Researcher: The target is a bacterial PIN domain-containing protein, with this sequence: MRILFDTNVLLDALLARAPHQHNAVRLLDAVETGRLEGCLAATTLTTLAYFLERAYGPAQTRDDLAHLLRRFEVLPVTRQTIEAALGAGWKDFEDAVLHEAARLADADSLVTRNAPDFRAATLSVYTPAELLAALA

The starting nanobody, numbered sequentially along its chain, is: QVQLQESGGGLVQAGGSLRLSCAASGSTLSKYIHGWYRQAPGKQRELVAHSYAEDLFDYADSVKGRFTISRDNAKNTVYLQMNSLKPEDTAVYYCNANRRRGPYGFEQYWGQGTQVTVSS

Modelled complex:
């Protein structure tokens, strides 16, 4: 089961954003142990770097990104991805880019704590709690 | 070990202001992400504001434009300035400090909390 992680789920786990961090960390543990096949859009990694460098400094950030690369599949964000996202007409362009990166890579689903932002999605959308329940 | 003590809570009329303080002892706050959280009765503790760096903040949507997190390193103290208070801001407010201890682990410290009550 290949799941695209919304950037905020990663930020919740890595920046200790309560209450959301609890379920986000459990999902990262599921990827770590092979219970999930986690995907990240390439643009998610640049957003993570921005926050992590400011919070923890460049050395910790490089370690964190390297760790994620060992566990997550990185989905391309190409010209085709951007054109598809623009054509989708979503209110939030970044969310459209994440969705289209997942769709073009044939991911099964997305995980996000804000499902209403993905109401126009053509892929299945889980909250972290719903995805954890599906893994039980 | 870091100890955190909140102060500045109380009863205030809607539209009023309060400034919460969080004094730290046992370590310097400069090495931590700082945050304010709140918990209303029957609800989960929720993020109000984080300071990740000198120029990087995160605020709950419900408080953006009304609340400001700040700190004074010389006094080893974190502040939350709360303006235009609403009854839904009524909660116990907790100070938090955290830092990384591994890929997904954190060392976290919490204050005892201070009650804020906003009357209509």
């Amino acid at each position: 089961m290949r799941i695209l992680f919304d950037t905020n789920v990663l930020l919740d786990a890595l920046l200790a954003r309560a209450p959301h961090q609890h379920n986000a960390v459990r999902l990262l543990d599921a990827v770590e142990t092979g219970r999930l096949e986690g995907c990240l859009a390439a643009t998610t990694l640049t957003t993570l770097a921005y926050f992590l460098e400011r919070a923890y400094g460049p050395a910790q950030t490089r370690d964190d990104l390297a760790h994620l690369l060992r566990r997550f599949e990185v989905l391309p964000v190409t010209r085709q991805t951007i054109e598809a996202a623009l054509g989708a007409g979503w209110k939030d362009f970044e969310d459209a880019v994440l969705h289209e990166a997942a769709r073009l890579a044939d991911a099964d689903s997305l995980v996000t704590r804000n499902a209403p932002d993905f109401r126009a999605a053509t892929l299945s959308v889980y909250t972290p709690a719903e995805l954890l329940a599906a893994l039980a | 070990q870091v100890q955190l003590q909140e102060s500045g809570g109380g009863l205030v009329q809607a539209g009023g202001s309060l400034r919460l303080s969080c004094a730290a002892s046992g370590s310097t706050l400069s090495k931590y992400i700082h945050g304010w959280y709140r918990q209303a009765p029957g609800k989960q503790r929720e993020l109000v504001a984080h300071s990740y760096a000198e120029d990087l903040f995160d605020y709950a949507d419900s408080v953006k434009g009304r609340f400001t997190i700040s700190r004074d390193n010389a006094k080893n103290t974190v502040y939350l300035q709360m303006n235009s208070l609403k009854p839904e801001d009524t909660a116990v407010y907790y100070c938090n400090a955290n830092r990384r201890r591994g890929p997904y682990g954190f060392e976290q410290y919490w204050g005892q909390g201070t009650q804020v009550t906003v009357s209509s």

Modeller: However plausible they seem, all the structures and binding effects here are computed, not measured.

Researcher: What does leucine in place of Pro103 do, in the nanobody's CDR3?

Modeller: It is predicted to leave the complex about as stable as before. Proline only grazes the target's Leu14 and His67, while leucine rests against His67. That and a few new contacts elsewhere bring no clear gain, so the starting sequence remains the working design.

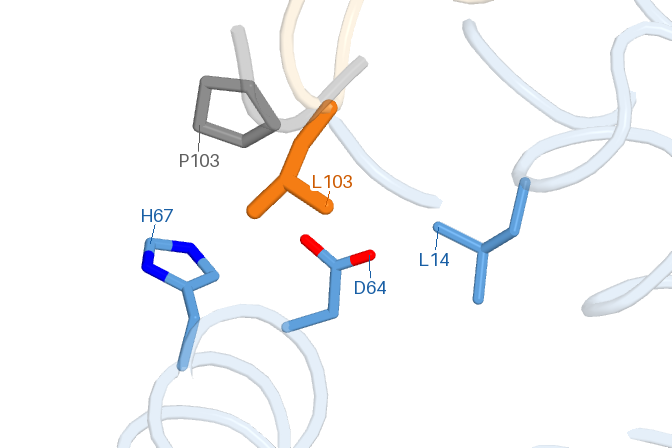
Leucine in place of Pro103 near target Leu14, Asp64 and His67, with the old side chain gray, the new one orange and target residues blue. Here and below, any dashes link polar atoms that lie close in one sampled model; only those that persist from model to model count as bonds in the text.

Researcher: And lysine in place of Asn98, also in CDR3?

Modeller: This variant is expected to be a stronger binder and becomes the working design. Both side chains lie against the target's Ala16, so the benefit may be indirect. Some contacts elsewhere disappear and others form, including a hydrogen bond from the binder's Tyr104 to target Glu32.

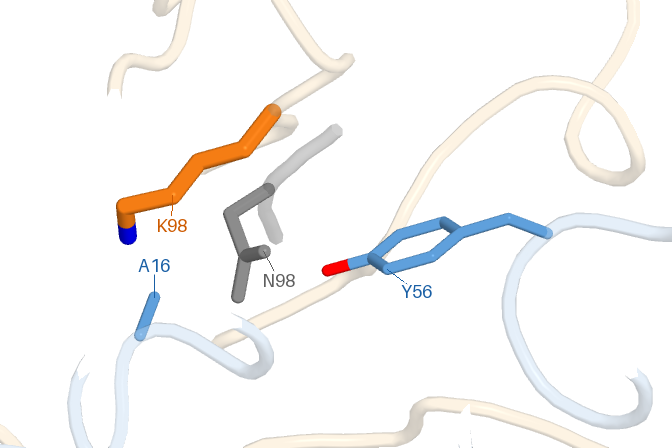
Lysine in place of Asn98, with target Ala16 and Tyr56.

Researcher: What about phenylalanine in place of that Tyr104?

Modeller: The mutation is predicted to destabilize the complex, so tyrosine stays. Phenylalanine still meets the target's Leu14, Leu28 and His67, but without a hydroxyl it loses Glu32. That suggests the site suits a ring with a polar tip.

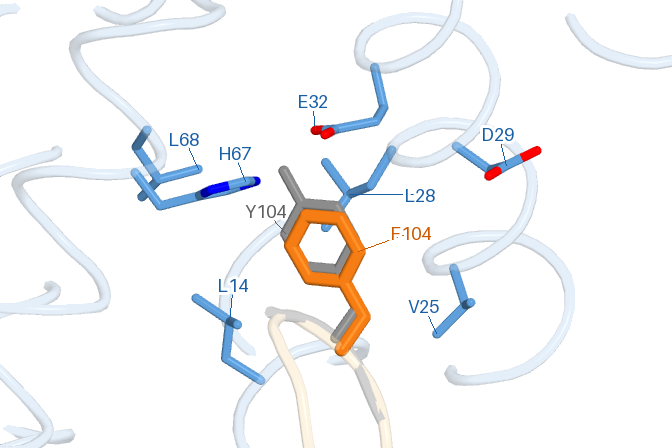
Phenylalanine in place of Tyr104, with target Leu14, Leu28, Glu32 and His67.

Researcher: How does leucine in place of Pro103 fare with Lys98 present?

Modeller: Here it is expected to give a weaker binder, and proline is kept. Either residue touches the target's His67, but with leucine the neighboring Tyr104 loses its own contact there. Other contacts come and go, leaving the cause uncertain.

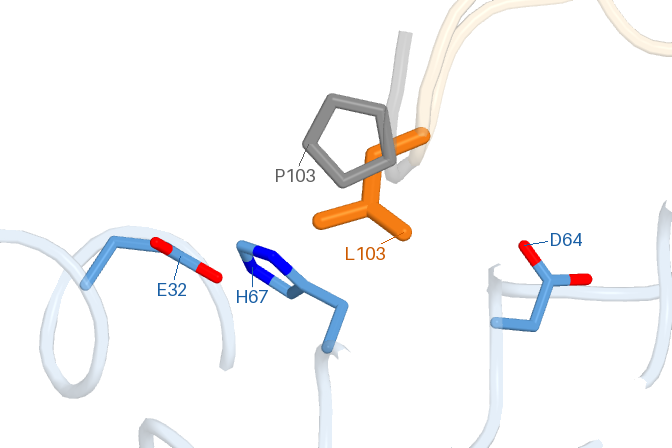
Leucine in place of Pro103, with target Glu32, Asp64 and His67.

Researcher: Suppose we take threonine in place of Tyr104.

Modeller: A weaker binder is expected, so the working design stands. Threonine has a hydroxyl too, but makes no lasting contact with the target. It is probably too short to cover Leu14 and Leu28 or reach Glu32 as tyrosine does.

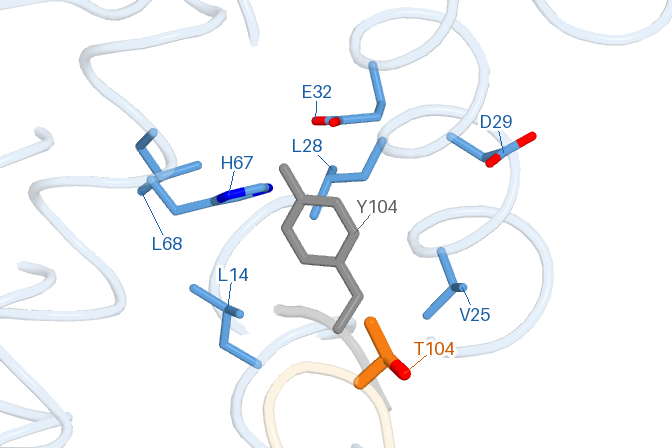
Threonine in place of Tyr104, with target Leu14, Leu28, Glu32 and His67.

Researcher: What happens with phenylalanine in place of Ile33 in CDR1, plus leucine in place of Arg100 and phenylalanine in place of Tyr104 in CDR3?

Modeller: Together they are predicted to destabilize the complex severely, and none is kept. In the working design, Ile33 and Arg100 lean on the target's Tyr56, Arg100 forms a salt bridge with Asp64, and Tyr104 bonds to Glu32. The replacements can form neither polar link, but the variant has no reliable docked arrangement, and no single mutation can be blamed.

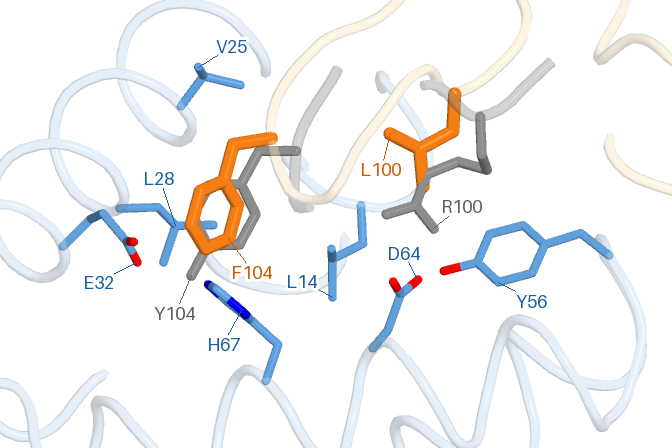
Phenylalanine in place of Tyr104 and leucine in place of Arg100, with target Leu28, Glu32, Tyr56 and Asp64.

Researcher: And leucine in place of Tyr52 in CDR2, with leucine in place of Arg100?

Modeller: This is expected to be a far weaker binder and is set aside. Tyr52 had touched the target's Leu15 and Ala55 and hydrogen-bonded to the Leu15 backbone. The variant's position on the target is too uncertain to read new contacts. Losing the arginine's charge beside Asp64 is a suspect again, though it is not isolated.

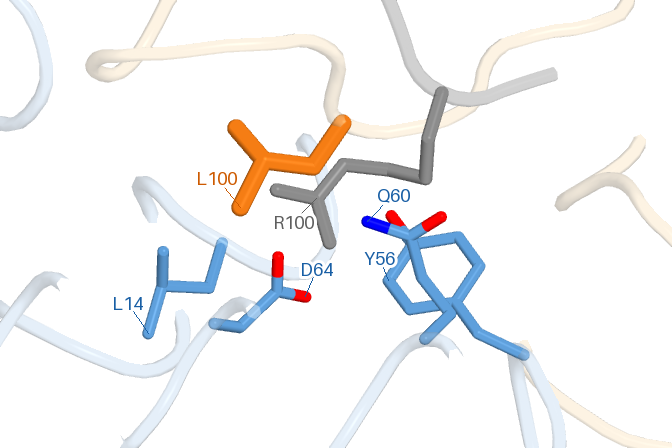
Leucine in place of Arg100, with target Tyr56, Gln60 and Asp64.

Researcher: How about phenylalanine in place of Tyr52, tyrosine in place of Arg100 and serine in place of Tyr104?

Modeller: The trio is predicted to destabilize the complex and is not carried forward. The nanobody shifts, with Phe52 touching the target's Leu15 and Arg17 but making no backbone bond. Ser104 has no stable contact, while Tyr100 moves onto Ala13, Leu14, Val25 and Leu28. A ring still finds that hydrophobic patch, but the salt bridge to Asp64 is gone.

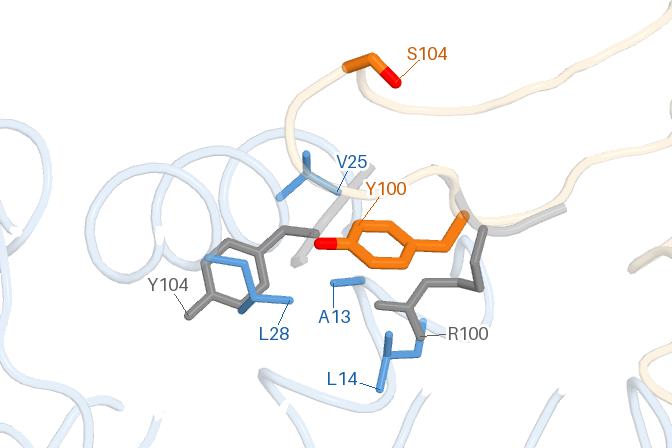
Tyrosine in place of Arg100 and serine in place of Tyr104, with target Ala13, Leu14, Val25 and Leu28 and the old binder overlaid on the new pose.

Researcher: What does tryptophan in place of Phe106 do, further along CDR3?

Modeller: It is expected to make a weaker binder, so phenylalanine remains. Phenylalanine touches the target's Ala16, while tryptophan also reaches Ala13, Leu14 and Gln21 and hydrogen-bonds to Tyr56. However, the binder's Tyr104 loses its bond to Glu32. The larger ring may gain its contacts by disturbing the rest of the loop.

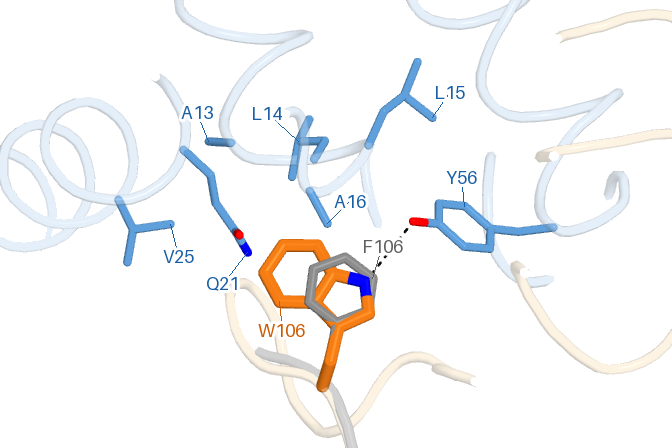
Tryptophan in place of Phe106, with target Ala13, Leu14, Ala16, Gln21 and Tyr56.

Researcher: And proline in place of Tyr52?

Modeller: Proline is predicted to stabilize the complex and joins the working design. It stays against the target's Leu15, giving up Ala55 and the backbone hydrogen bond. The binder's His50 now bonds to that backbone instead, and Ile33 also reaches Leu15. A compact, rigid residue may let its neighbors settle closer.

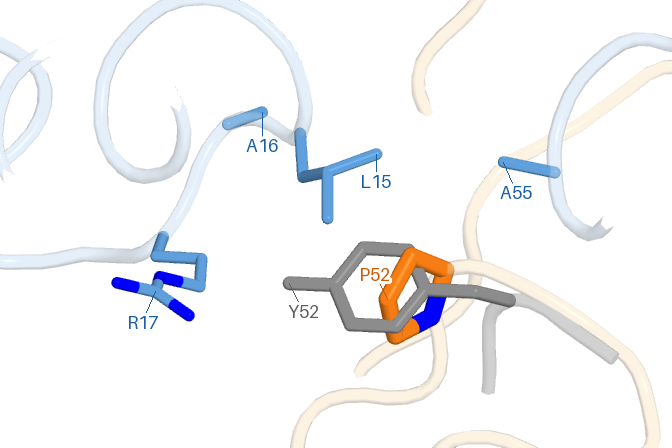
Proline in place of Tyr52, with target Leu15, Ala16, Arg17 and Ala55.

Researcher: What about aspartate in place of Leu56 in CDR2, with methionine in place of Lys98?

Modeller: A much weaker binder is expected, and both are dropped. Leu56 had nestled against the target's Phe51 and Arg54, while Lys98 only brushed Ala16 and Gln21. No trustworthy binding geometry emerges for the variant. A charge against Phe51 could be costly, but the two effects cannot be separated.

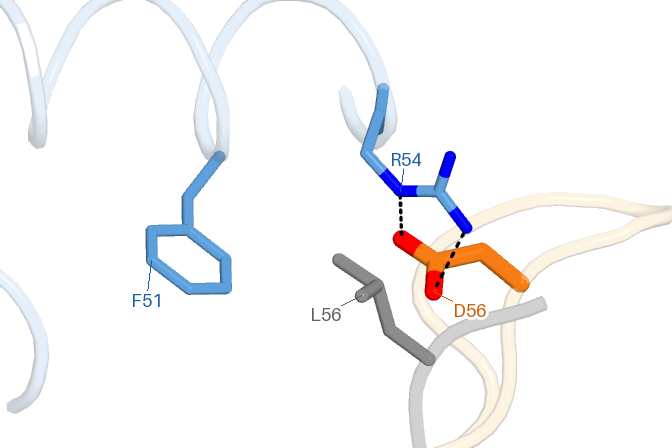
Aspartate in place of Leu56, with target Phe51 and Arg54.

Researcher: Take leucine in place of Pro103, now with threonine in place of Glu107 in CDR3.

Modeller: The pair is predicted to stabilize the complex, and both enter the working design. Leu103 extends beyond the target's His67 to Leu14 and Asp64. The binder's Tyr104 leaves Leu14 and Glu32 and picks up Ala13, so its Glu32 bond is evidently dispensable here. Neither residue at 107 holds a target contact. Since Pro52 is also new since the earlier leucine variants, the credit cannot be assigned to either mutation.

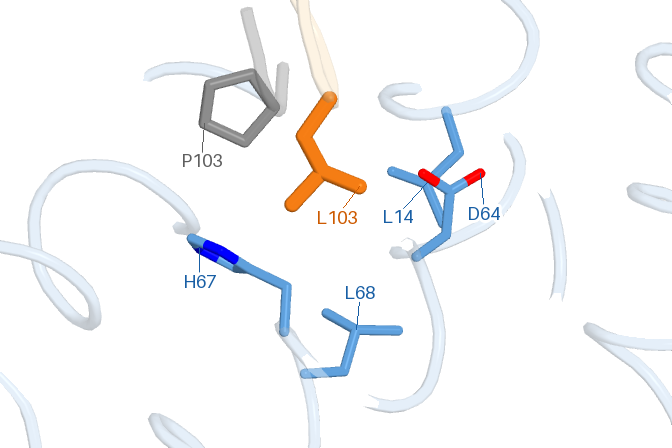
Leucine in place of Pro103, with target Leu14, Asp64 and His67.

Researcher: How do leucine in place of Ile33 and alanine in place of Lys98 fare?

Modeller: They are expected to yield a weaker binder and are not adopted. Leucine keeps isoleucine's contacts with the target's Leu15 and Tyr56. Lys98 by now hydrogen-bonds to the backbone of Ala16, which alanine hardly touches. That lost bond is the likelier cause, despite gains elsewhere.

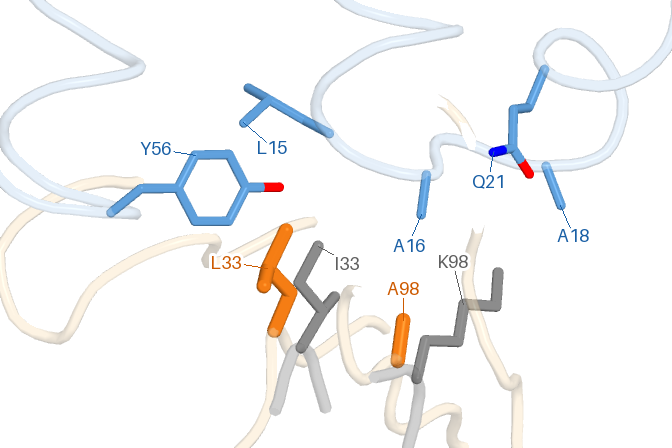
Leucine in place of Ile33 and alanine in place of Lys98, with target Leu15, Ala16 and Tyr56.

Researcher: And leucine in place of each of Ile33, Arg99 and Gly105, the latter two in CDR3?

Modeller: This variant is expected to be a stronger binder and becomes the working design. Leu33 again meets the target's Leu15 and Tyr56, and positions 99 and 105 have no persistent target contact before or after. The binder's Asp55 newly touches target Arg54, but the contacts explain little. The leucines might influence the shape of CDR3.

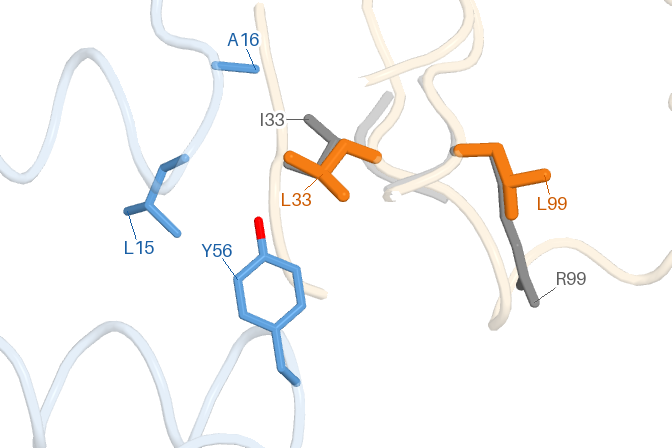
Leucine in place of Ile33 and of Arg99, with target Leu15, Ala16 and Tyr56.

Researcher: What about phenylalanine in place of Leu33, lysine in place of Arg100 and asparagine in place of Tyr104?

Modeller: These are predicted to destabilize the complex greatly, so the working design is unchanged. Phe33 adds a contact with the target's Ala16. Lys100 stays on Tyr56 but trades the Asp64 salt bridge for a bond to the Ala55 backbone. Asn104 loses tyrosine's hold on Ala13, Val25 and Leu28, along with its hydrogen bond, now to Asp29. Both losses plausibly contribute.

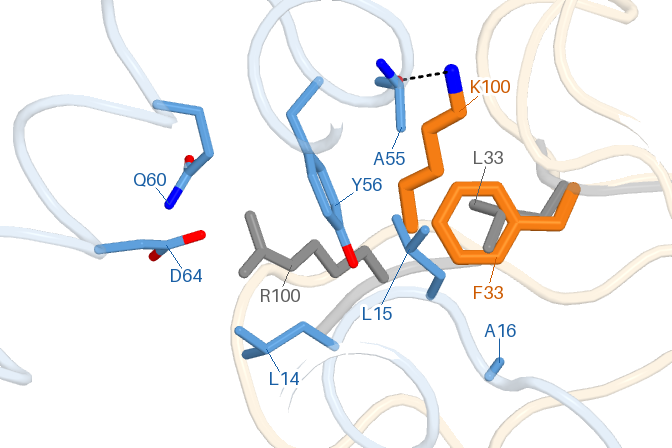
Phenylalanine in place of Leu33 and lysine in place of Arg100, with target Ala16, Ala55, Tyr56 and Asp64.

Researcher: And phenylalanine in place of Leu56?

Modeller: Expect a weaker binder, so leucine stays. The ring keeps the target's Phe51 and gains Leu15 but leaves Arg54, as do the binder's Ala53 and Asp55. Its bulk may push CDR2 away from that helix.

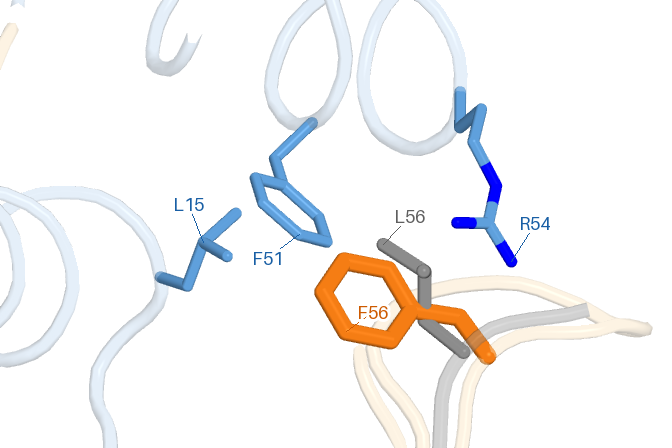
Phenylalanine in place of Leu56, with target Leu15, Phe51 and Arg54.

Researcher: What does asparagine in place of Asp55 do, in CDR2?

Modeller: Predicted stability is essentially unchanged, and aspartate is retained. It forms a salt bridge with the target's Arg54, which asparagine merely skims. That charge pair seems to add little, perhaps because water competes for it.

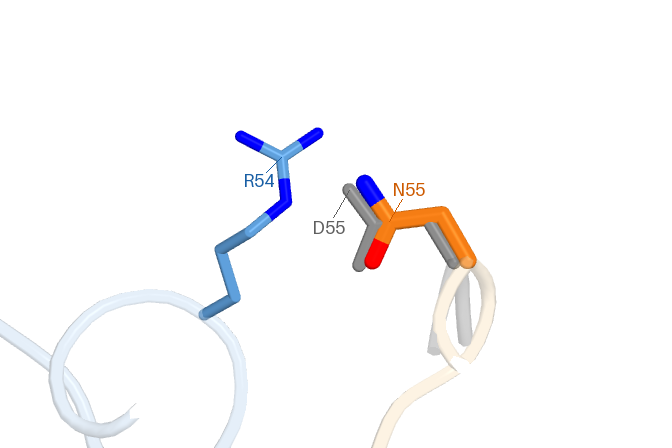
Asparagine in place of Asp55, with target Arg54.

Researcher: Which design comes out best overall?

Modeller: The one carrying Leu33, Pro52, Lys98, Leu99, Leu103, Leu105 and Thr107. It is expected to be a far stronger binder than the start, and its interface is modelled with confidence. Its sequence is: QVQLQESGGGLVQAGGSLRLSCAASGSTLSKYLHGWYRQAPGKQRELVAHSPAEDLFDYADSVKGRFTISRDNAKNTVYLQMNSLKPEDTAVYYCNAKLRRGLYLFTQYWGQGTQVTVSS

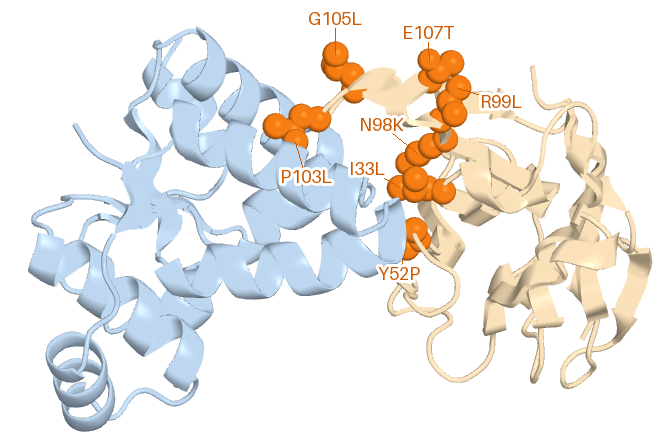
The whole final complex, with the target pale blue, the binder pale orange and side chains that differ from the start as orange spheres.

Researcher: What does this target want from a binder?

Modeller: The predictions favor hydrophobic cover supported by a few polar anchors. In CDR3, that means tyrosine at 104 against the target's Ala13, Val25 and Leu28, with its hydroxyl near an acidic residue, and arginine at 100 to span Tyr56 and Asp64, though that arginine is never changed alone. Lys98 and His50 bond to the target backbone around Leu15 and Ala16.

Modestly sized nonpolar side chains are favored around these: Leu33 and Pro52 on the target's Leu15, Leu56 on Phe51 and Arg54, Phe106 on Ala16 and, in the right surroundings, Leu103 by His67. The charge at 55 appears optional. The predictions argue against small residues or a bare phenyl ring at 104, giving up Arg100 or Lys98, and enlarging 56 or 106, even when the larger side chain touches more of the target.